# Tuning a minibinder against aralkylamine N-acetyltransferase

Target, aralkylamine N-acetyltransferase from Galerucinae: MTSPTEKSYKIRDATKADRDAIVEFLRISFFRDEPLNAFLELVTEENPTCETLEEFTVGHIPNGINLVAIHNDQIVGLILSTPLEKVQEEQYDCKNEKYNKLVRLLDYAAKHADPFVIYPSSTKGISVQVISVRKDFTGRGLAVELLQKTCDLAQQQGYDFVEIACTSLYSAKLSEKLNFDLKYSLKYTDYKENGEIVFKPESPHTTLNVYLKKL

Starting minibinder: RRYTRDELRSAARFLVASGYDASPLGLDPQSDEFLDLLRRAVETGDAAIIGAVLTPNEFRLVRRFLRSFR

Predicted structure:
């Protein structure tokens, strides 16, 4: 029944012109479905936007390495990543406290797997922020292809490593498949602020795993 | 470090989305006047210029965001 071309896609670089379409895609996918976003309810059906999350996620495009998979003029998958340089992360607070909680967790994890300590001769890397595939295009190797192309482009562009902070079992398995090295693992039940567990995402997501790949 | 006008517009949008209030300056955060002030603050690192536009928290927030343009 289904011909090969009915589910074909072409992968290309994202441009500034793609930002609105990328945000629309993410509002019904990663922003709702990523285990920490889902737990925090940063985006819901009733409140489908989170401007701070949106601007942080797409505001860098096209800087870094950003790819979209296109089928019938629609985004069916994407990977967004930003440059990472050796800098001291300083705490800040934005107006959205749920977003602040997310940033504090990611910063905590980053301190325990600092890529510039792990790879002391390195000066820059690529940090993958989002990998998302539309549900009807899953199971076809698209996420693998997006991550592999990101690694290839990062190497061609002179980045020293690729980093992924995997919040889900799926992204952890994807990273393992592409020969990323696990450098830090944090059970969500071990992460506390003021003595209280902050994140309790749904099963089966129990750990945040930081993966690195030296290029 | 020099930032393009587009990068400064993105940074200003991120500041506002994060709770920045430009009312004390009487400027639209997307205006050329505001973007010029922001540019001077982030490119020079001059504490007097920074303090005229941004709190310490807001400066850290925008500086962190602008790192994504490296």
């Amino acid at each position: 029944m289904t011909s090969p071309t009915e589910k074909s896609y072409k992968i290309r670089d994202a441009t500034k012109a793609d930002r609105d379409a990328i945000v629309e895609f993410l509002r019904i996918s990663f922003f709702r479905d990523e285990p920490l976003n889902a737990f925090l309810e940063l985006v819901t059906e009733e409140n489908p936007t989170c401007e701070t999350l949106e601007e942080f996620t797409v505001g860098h495009i096209p800087n870094g390495i950003n790819l979209v998979a296109i089928h019938n003029d629609q985004i069916v998958g994407l990977i967004l990543s930003t440059p990472l340089e050796k800098v001291q992360e300083e705490q800040y607070d934005c107006k959205n406290e749920k977003y602040n909680k997310l940033v504090r967790l990611l910063d905590y994890a980053a301190k325990h797997a600092d890529p510039f300590v792990i790879y002391p001769s390195s000066t820059k890397g690529i940090s993958v922020q989002v990998i998302s595939v539309r549900k009807d295009f899953t199971g076809r190797g698209l996420a693998v292809e997006l991550l592999q192309k990101t690694c290839d482009l990062a190497q061609q562009q002179g980045y020293d490593f690729v980093e992924i902070a995997c919040t889900s079992l799926y992204s952890a398995k994807l990273s393992e498949k592409l020969n990323f090295d696990l450098k830090y693992s944090l059970k969500y039940t071990d992460y506390k602020e003021n003595g209280e567990i902050v994140f309790k995402p749904e099963s089966p997501h129990t750990t945040l795993n930081v993966y690195l790949k030296k290029l | 470090r020099r930032y393009t006008r587009d990068e400064l517009r993105s940074a200003a949008r991120f500041l506002v989305a994060s709770g920045y209030d430009a009312s004390p300056l009487g400027l639209d955060p997307q205006s050329d006047e505001f973007l010029d002030l922001l540019r001077r603050a982030v490119e020079t690192g001059d504490a007097a210029i920074i303090g005229a536009v941004l709190t310490p928290n807001e400066f850290r927030l925008v500086r962190r965001f602008l790192r994504s343009f490296r």

All structures and binding outcomes here are computed predictions, not measurements.

## Helix 4 and the loop around target Tyr92

Binder Arg64 rests against target Glu89 and Tyr92 and forms salt bridges with Glu89 and Asp107. Would you expect Arg64→Glu to help the binder engage?

Result: No, it is predicted to hinder engagement severely. No reliable pose emerges, probably because an acid now faces two acids.

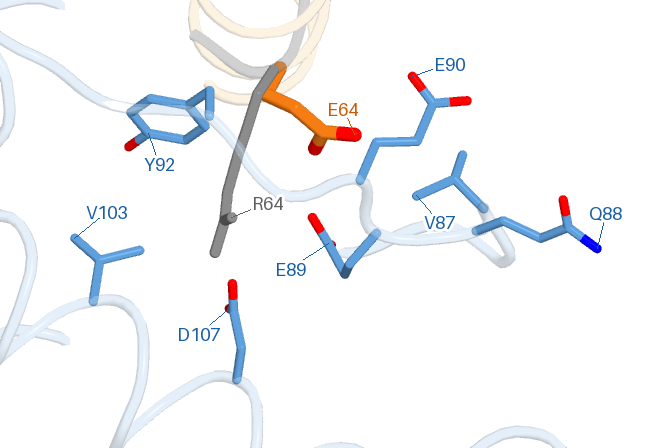
Arg64→Glu overlaid on the earlier pose, with the old side chain gray, the new one orange, and target residues including Glu89, Tyr92 and Asp107 blue. Each close-up shows one of several predicted models, with close polar atoms joined by dashes; the text goes by what most predictions agree on, which may be fewer bonds.

Binder Asn57 touches target Tyr92 and hydrogen-bonds to the Asp93 backbone. Gain, loss or no change from Asn57→Ser?

Result: A predicted loss. The mutant's placement is uncertain; serine may be too short to reach that backbone.

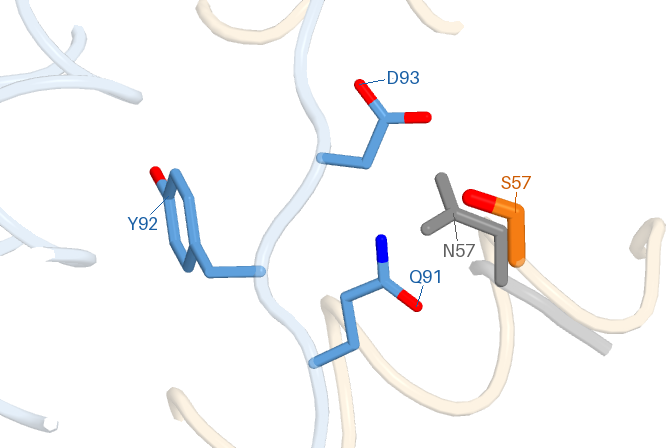
Asn57→Ser beside target Gln91, Tyr92 and Asp93.

Binder Leu61 sits against target Tyr92 and Cys94. Is Leu61→Phe likely to make the binder stickier?

Result: No, predicted binding is about the same, so leucine stays. Phenylalanine keeps both contacts, suggesting room for a larger hydrophobic group, though binder Ser10 loses its hydrogen bond to target Arg19.

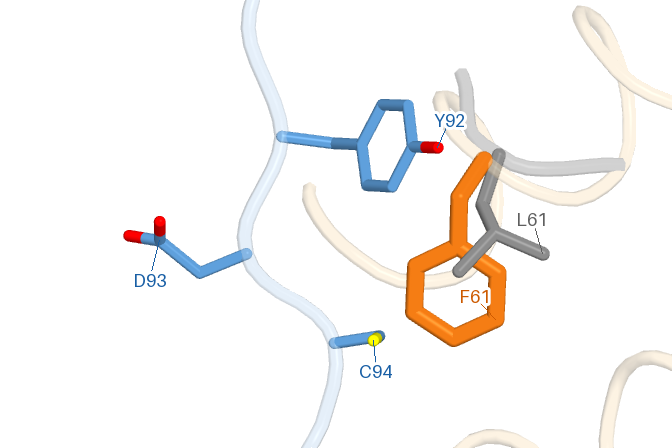
Leu61→Phe beside target Tyr92, Asp93 and Cys94.

## Around target Phe56 and Gly59

In helix 1, binder Ser10 hydrogen-bonds to target Arg19 and the Gly59 backbone. Should Ser10→Lys help engagement?

Result: No, modelled engagement is far worse, with no dependable pose. Lysine probably crowds the site and repels Arg19.

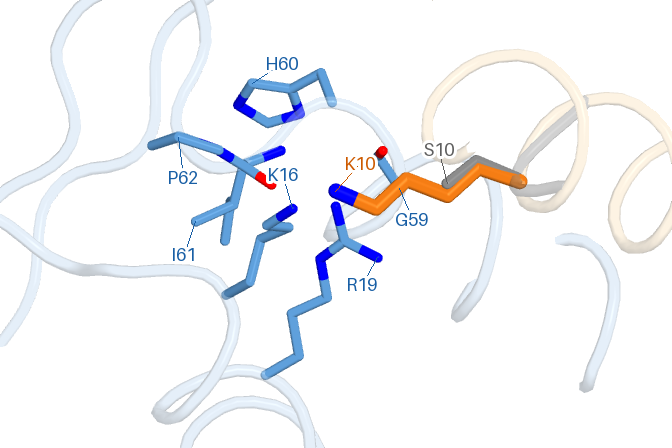
Ser10→Lys overlaid on the earlier pose, near target Lys16, Arg19 and Gly59.

In helix 4, binder Ser68 touches target Thr82. Gain, loss or no change from Ser68→Arg?

Result: A large predicted gain, making this mutant the running best. Arginine still touches Thr82, and also lies against target Phe56 and hydrogen-bonds to its backbone. The extra reach likely explains the benefit.

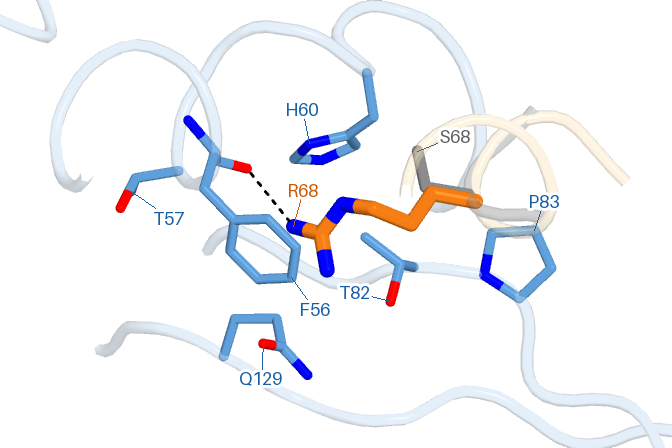
Ser68→Arg among target Phe56, His60 and Thr82.

Binder Gly19, in a loop, grazes target Lys95, while binder Phe69 in helix 4 contacts target Gly59, His60 and Asn63. Is Gly19→Asp/Phe69→Arg likely to make the binder stickier?

Result: No, it is predicted to be far less sticky, with no clear pose. Lost aromatic packing or lost loop flexibility could be responsible.

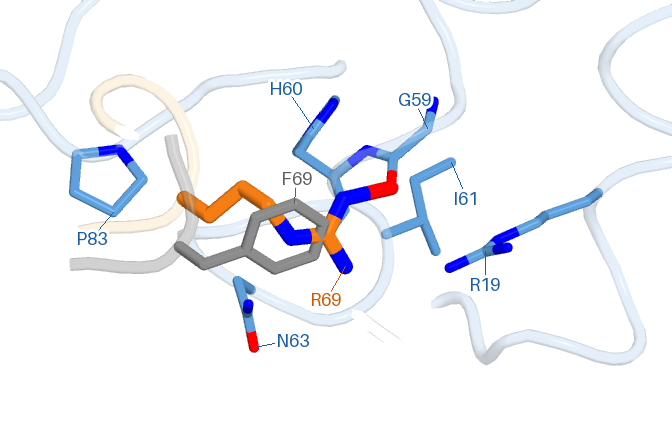
Phe69→Arg near target Arg19, Gly59, His60 and Asn63.

## Along helix 1

Binder Arg13 forms a salt bridge with target Glu55 but lies near the like-charged Arg19; binder Leu61 contacts target Tyr92 and Cys94. Would you expect Arg13→Ala/Leu61→Glu to help?

Result: No, computed engagement falls sharply, and the placement is unreliable. Removing a salt bridge, charging a hydrophobic contact, or both may outweigh any relief from repulsion.

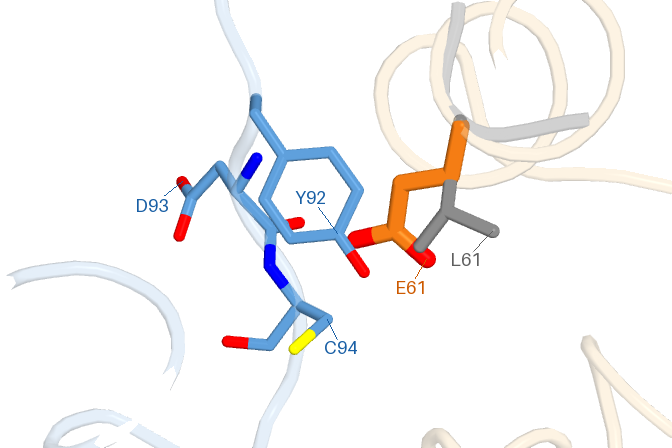
Leu61→Glu beside target Tyr92, Asp93 and Cys94.

Binder Arg9 has no stable partner on the target. Gain, loss or no change from Arg9→Glu?

Result: A predicted gain, and Glu9 joins Arg68 in the running best. It forms a salt bridge with target Lys16, so charge complementarity is the likely reason. Binder Phe14 also picks up target Thr52.

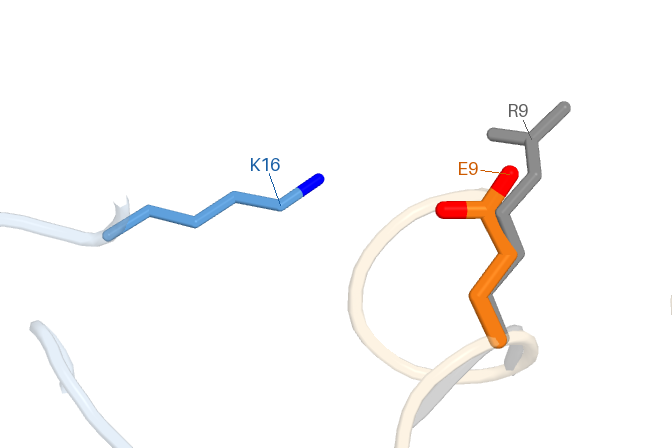
Arg9→Glu beside target Lys16.

Binder Phe14 now nestles against target Thr52, Glu55 and Phe56. Is Phe14→Glu likely to make the binder stickier?

Result: No, predicted binding is much weaker, and no trustworthy pose remains. Glutamate presumably sacrifices the ring's packing while repelling Glu55.

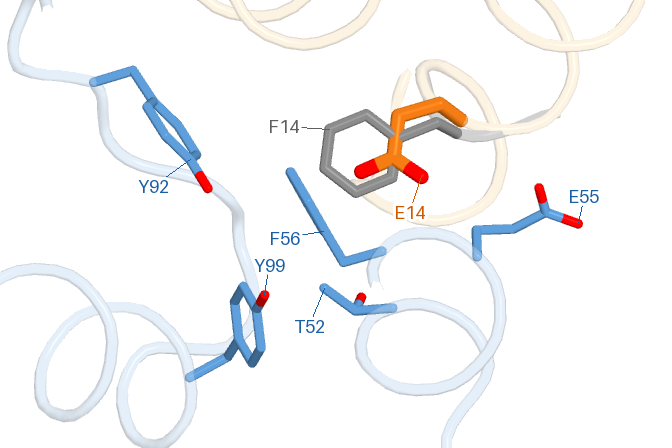
Phe14→Glu among target Thr52, Glu55 and Phe56.

## The target's Tyr92 loop and Lys16

Binder Asn57 and Leu61 together hold target Tyr92, the Asp93 backbone and Cys94. Should Asn57→Asp/Leu61→Val help engagement?

Result: No, it is expected to hinder it. Asp57 makes no lasting contact, and Val61 reaches only Tyr92. Binder Phe14, Ser18 and Tyr20 gain contacts with this loop while Arg60, Arg64 and Arg67 lose some, suggesting a shifted fit that either substitution could cause.

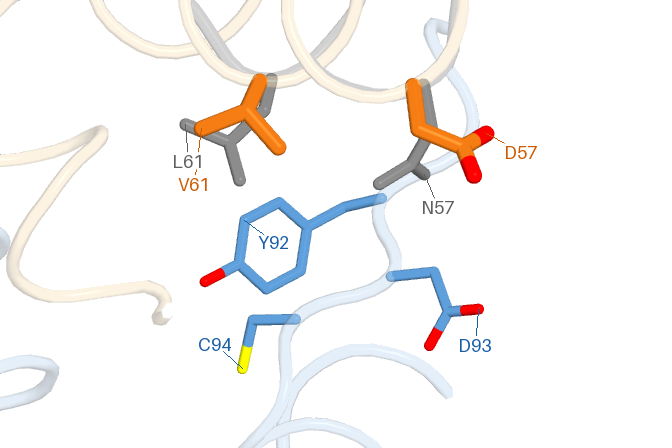
Asn57→Asp/Leu61→Val beside target Tyr92, Asp93 and Cys94.

The running best retains Asn57 and Leu61 against that same target stretch. Gain, loss or no change from Asn57→Ile/Leu61→Arg?

Result: A large predicted loss, with the pose unresolved. Isoleucine's side chain cannot hydrogen-bond, and arginine brings charge to a hydrophobic contact; either may be to blame.

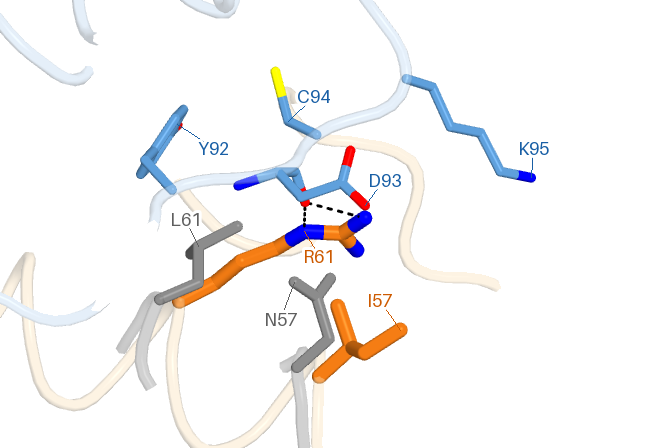
Asn57→Ile/Leu61→Arg beside target Tyr92, Asp93, Cys94 and Lys95.

In helix 1, binder Asp6 leans on target Lys16 in a salt bridge. Is Asp6→Glu likely to make the binder stickier?

Result: No, it is modelled as less sticky. Glu6 preserves the interaction, while binder Ser10 loses packing against target Gly59. The longer acid may nudge the helix, but the contacts offer no clear explanation.

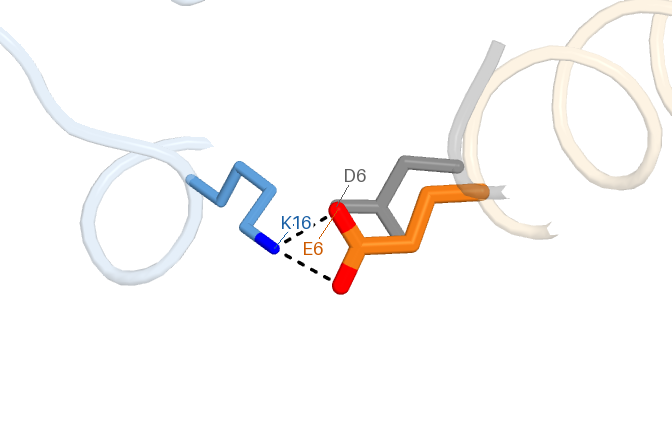
Asp6→Glu beside target Lys16.

Binder Asn57 still touches target Tyr92 and bonds to the Asp93 backbone. Would you expect Asn57→Asp alone to help?

Result: No, it hinders predicted engagement even without Val61. Asp57 only brushes Asp93, and binder Phe14, Ser18 and Arg60 shed contacts. Aspartate lacks the amide's hydrogen-bond donor and may repel Asp93.

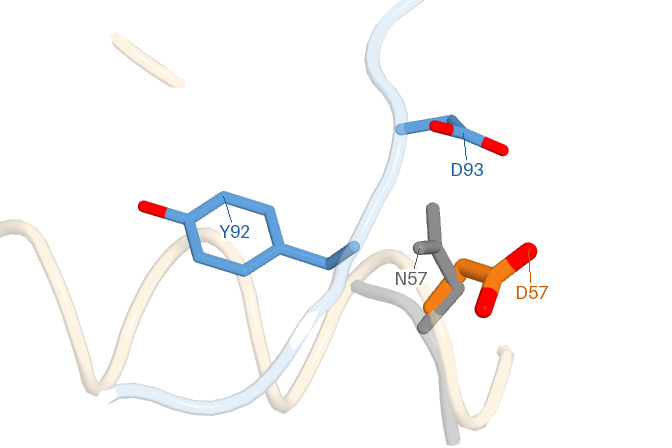
Asn57→Asp beside target Tyr92 and Asp93.

## Packing across helices 1 and 4

Binder Phe14 contacts target Thr52, Glu55 and Phe56; binder Arg67 touches target Val87 and forms a salt bridge with Glu89. Gain, loss or no change from Phe14→Met/Arg67→Thr?

Result: A computed loss. Met14 retains only Phe56, and Thr67 merely skims target Pro83 and Val87, while other contacts shift. Reduced packing and the missing salt bridge are both plausible causes.

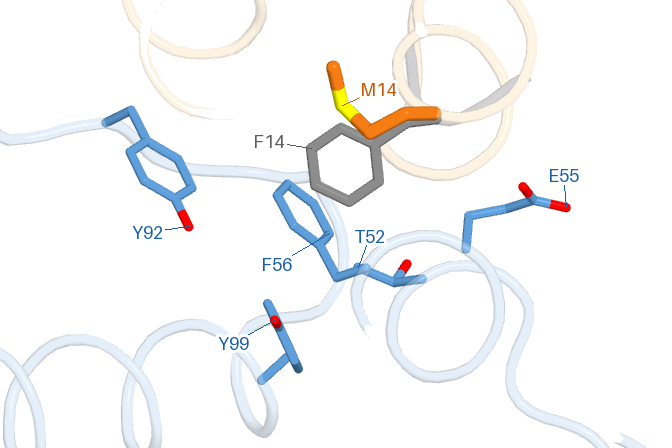
Phe14→Met among target Thr52, Glu55 and Phe56.

Binder Arg5 in helix 1 has no consistent target contact, while Leu61 lies against target Tyr92 and Cys94. Is Arg5→Ala/Leu61→Met likely to make the binder stickier?

Result: Yes, it is predicted to be stickier, and both substitutions enter the running best. Ala5 has no partner either, and Met61 keeps leucine's. The backbone of binder Arg68 gains a hydrogen bond to target Asn63, while binder Phe14 and Ser18 lose target Thr52 and Cys94, respectively. These contacts don't explain the gain, and neither substitution can be credited alone.

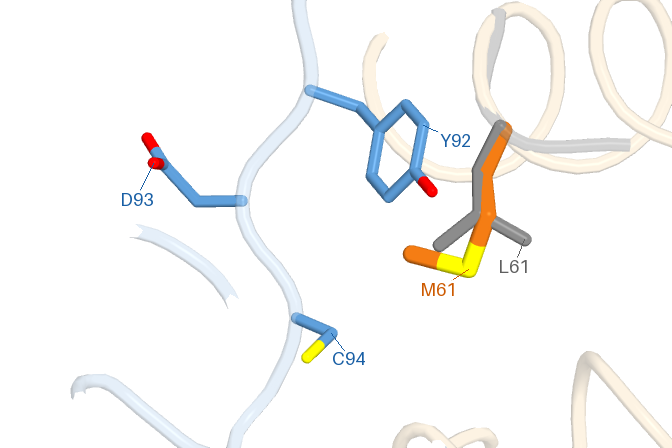
Leu61→Met beside target Tyr92, Asp93 and Cys94.

Binder Arg68 lies against target Phe56 and bonds to its backbone, while its own backbone bonds to target Asn63. Should Arg68→Ile help engagement?

Result: No, predicted engagement weakens. Isoleucine keeps the Asn63 bond and touches target His60 and Thr82, but loses Phe56, suggesting that arginine's length and hydrogen bonding matter.

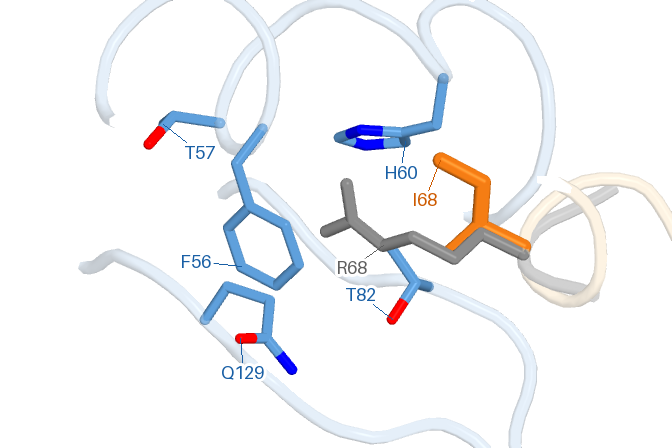
Arg68→Ile among target Phe56, His60 and Thr82.

## What this target wants

The overall best carries Arg5→Ala/Arg9→Glu/Leu61→Met/Ser68→Arg. Its interface is confidently modelled, and its predicted binding is far better than the starting design's.

Final sequence: RRYTADELESAARFLVASGYDASPLGLDPQSDEFLDLLRRAVETGDAAIIGAVLTPNEFRMVRRFLRRFR

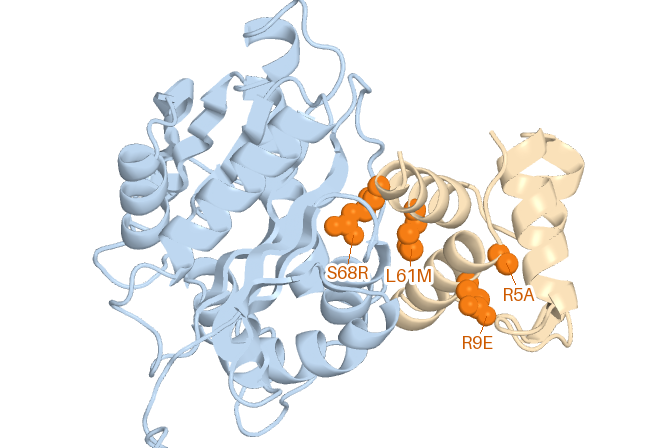
The final complex, with the target pale blue, the binder pale orange, and side chains that differ from the start as orange spheres.

The predictions favor matching two oppositely charged regions. On helix 1, binder Asp6 and Glu9 pair with target Lys16, with the shorter acid preferred at position 6. On helix 4, binder Arg63, Arg64 and Arg67 meet the acidic patch of target Glu89, Glu90 and Asp107.

Elsewhere on the binder, they favor a small hydrogen-bonding residue at 10, an aromatic ring at 14, asparagine at 57, a sizeable hydrophobic side chain at 61, and arginine at 68 to reach target Phe56. Binder Arg13 and Phe69 also look worth keeping, though each changes only alongside another substitution.

The predictions argue against acids at binder positions 14, 57 and 64, lysine at 10, and shorter side chains at 57 or 68. Charge at 61 also looks risky, although that evidence comes only from double mutants.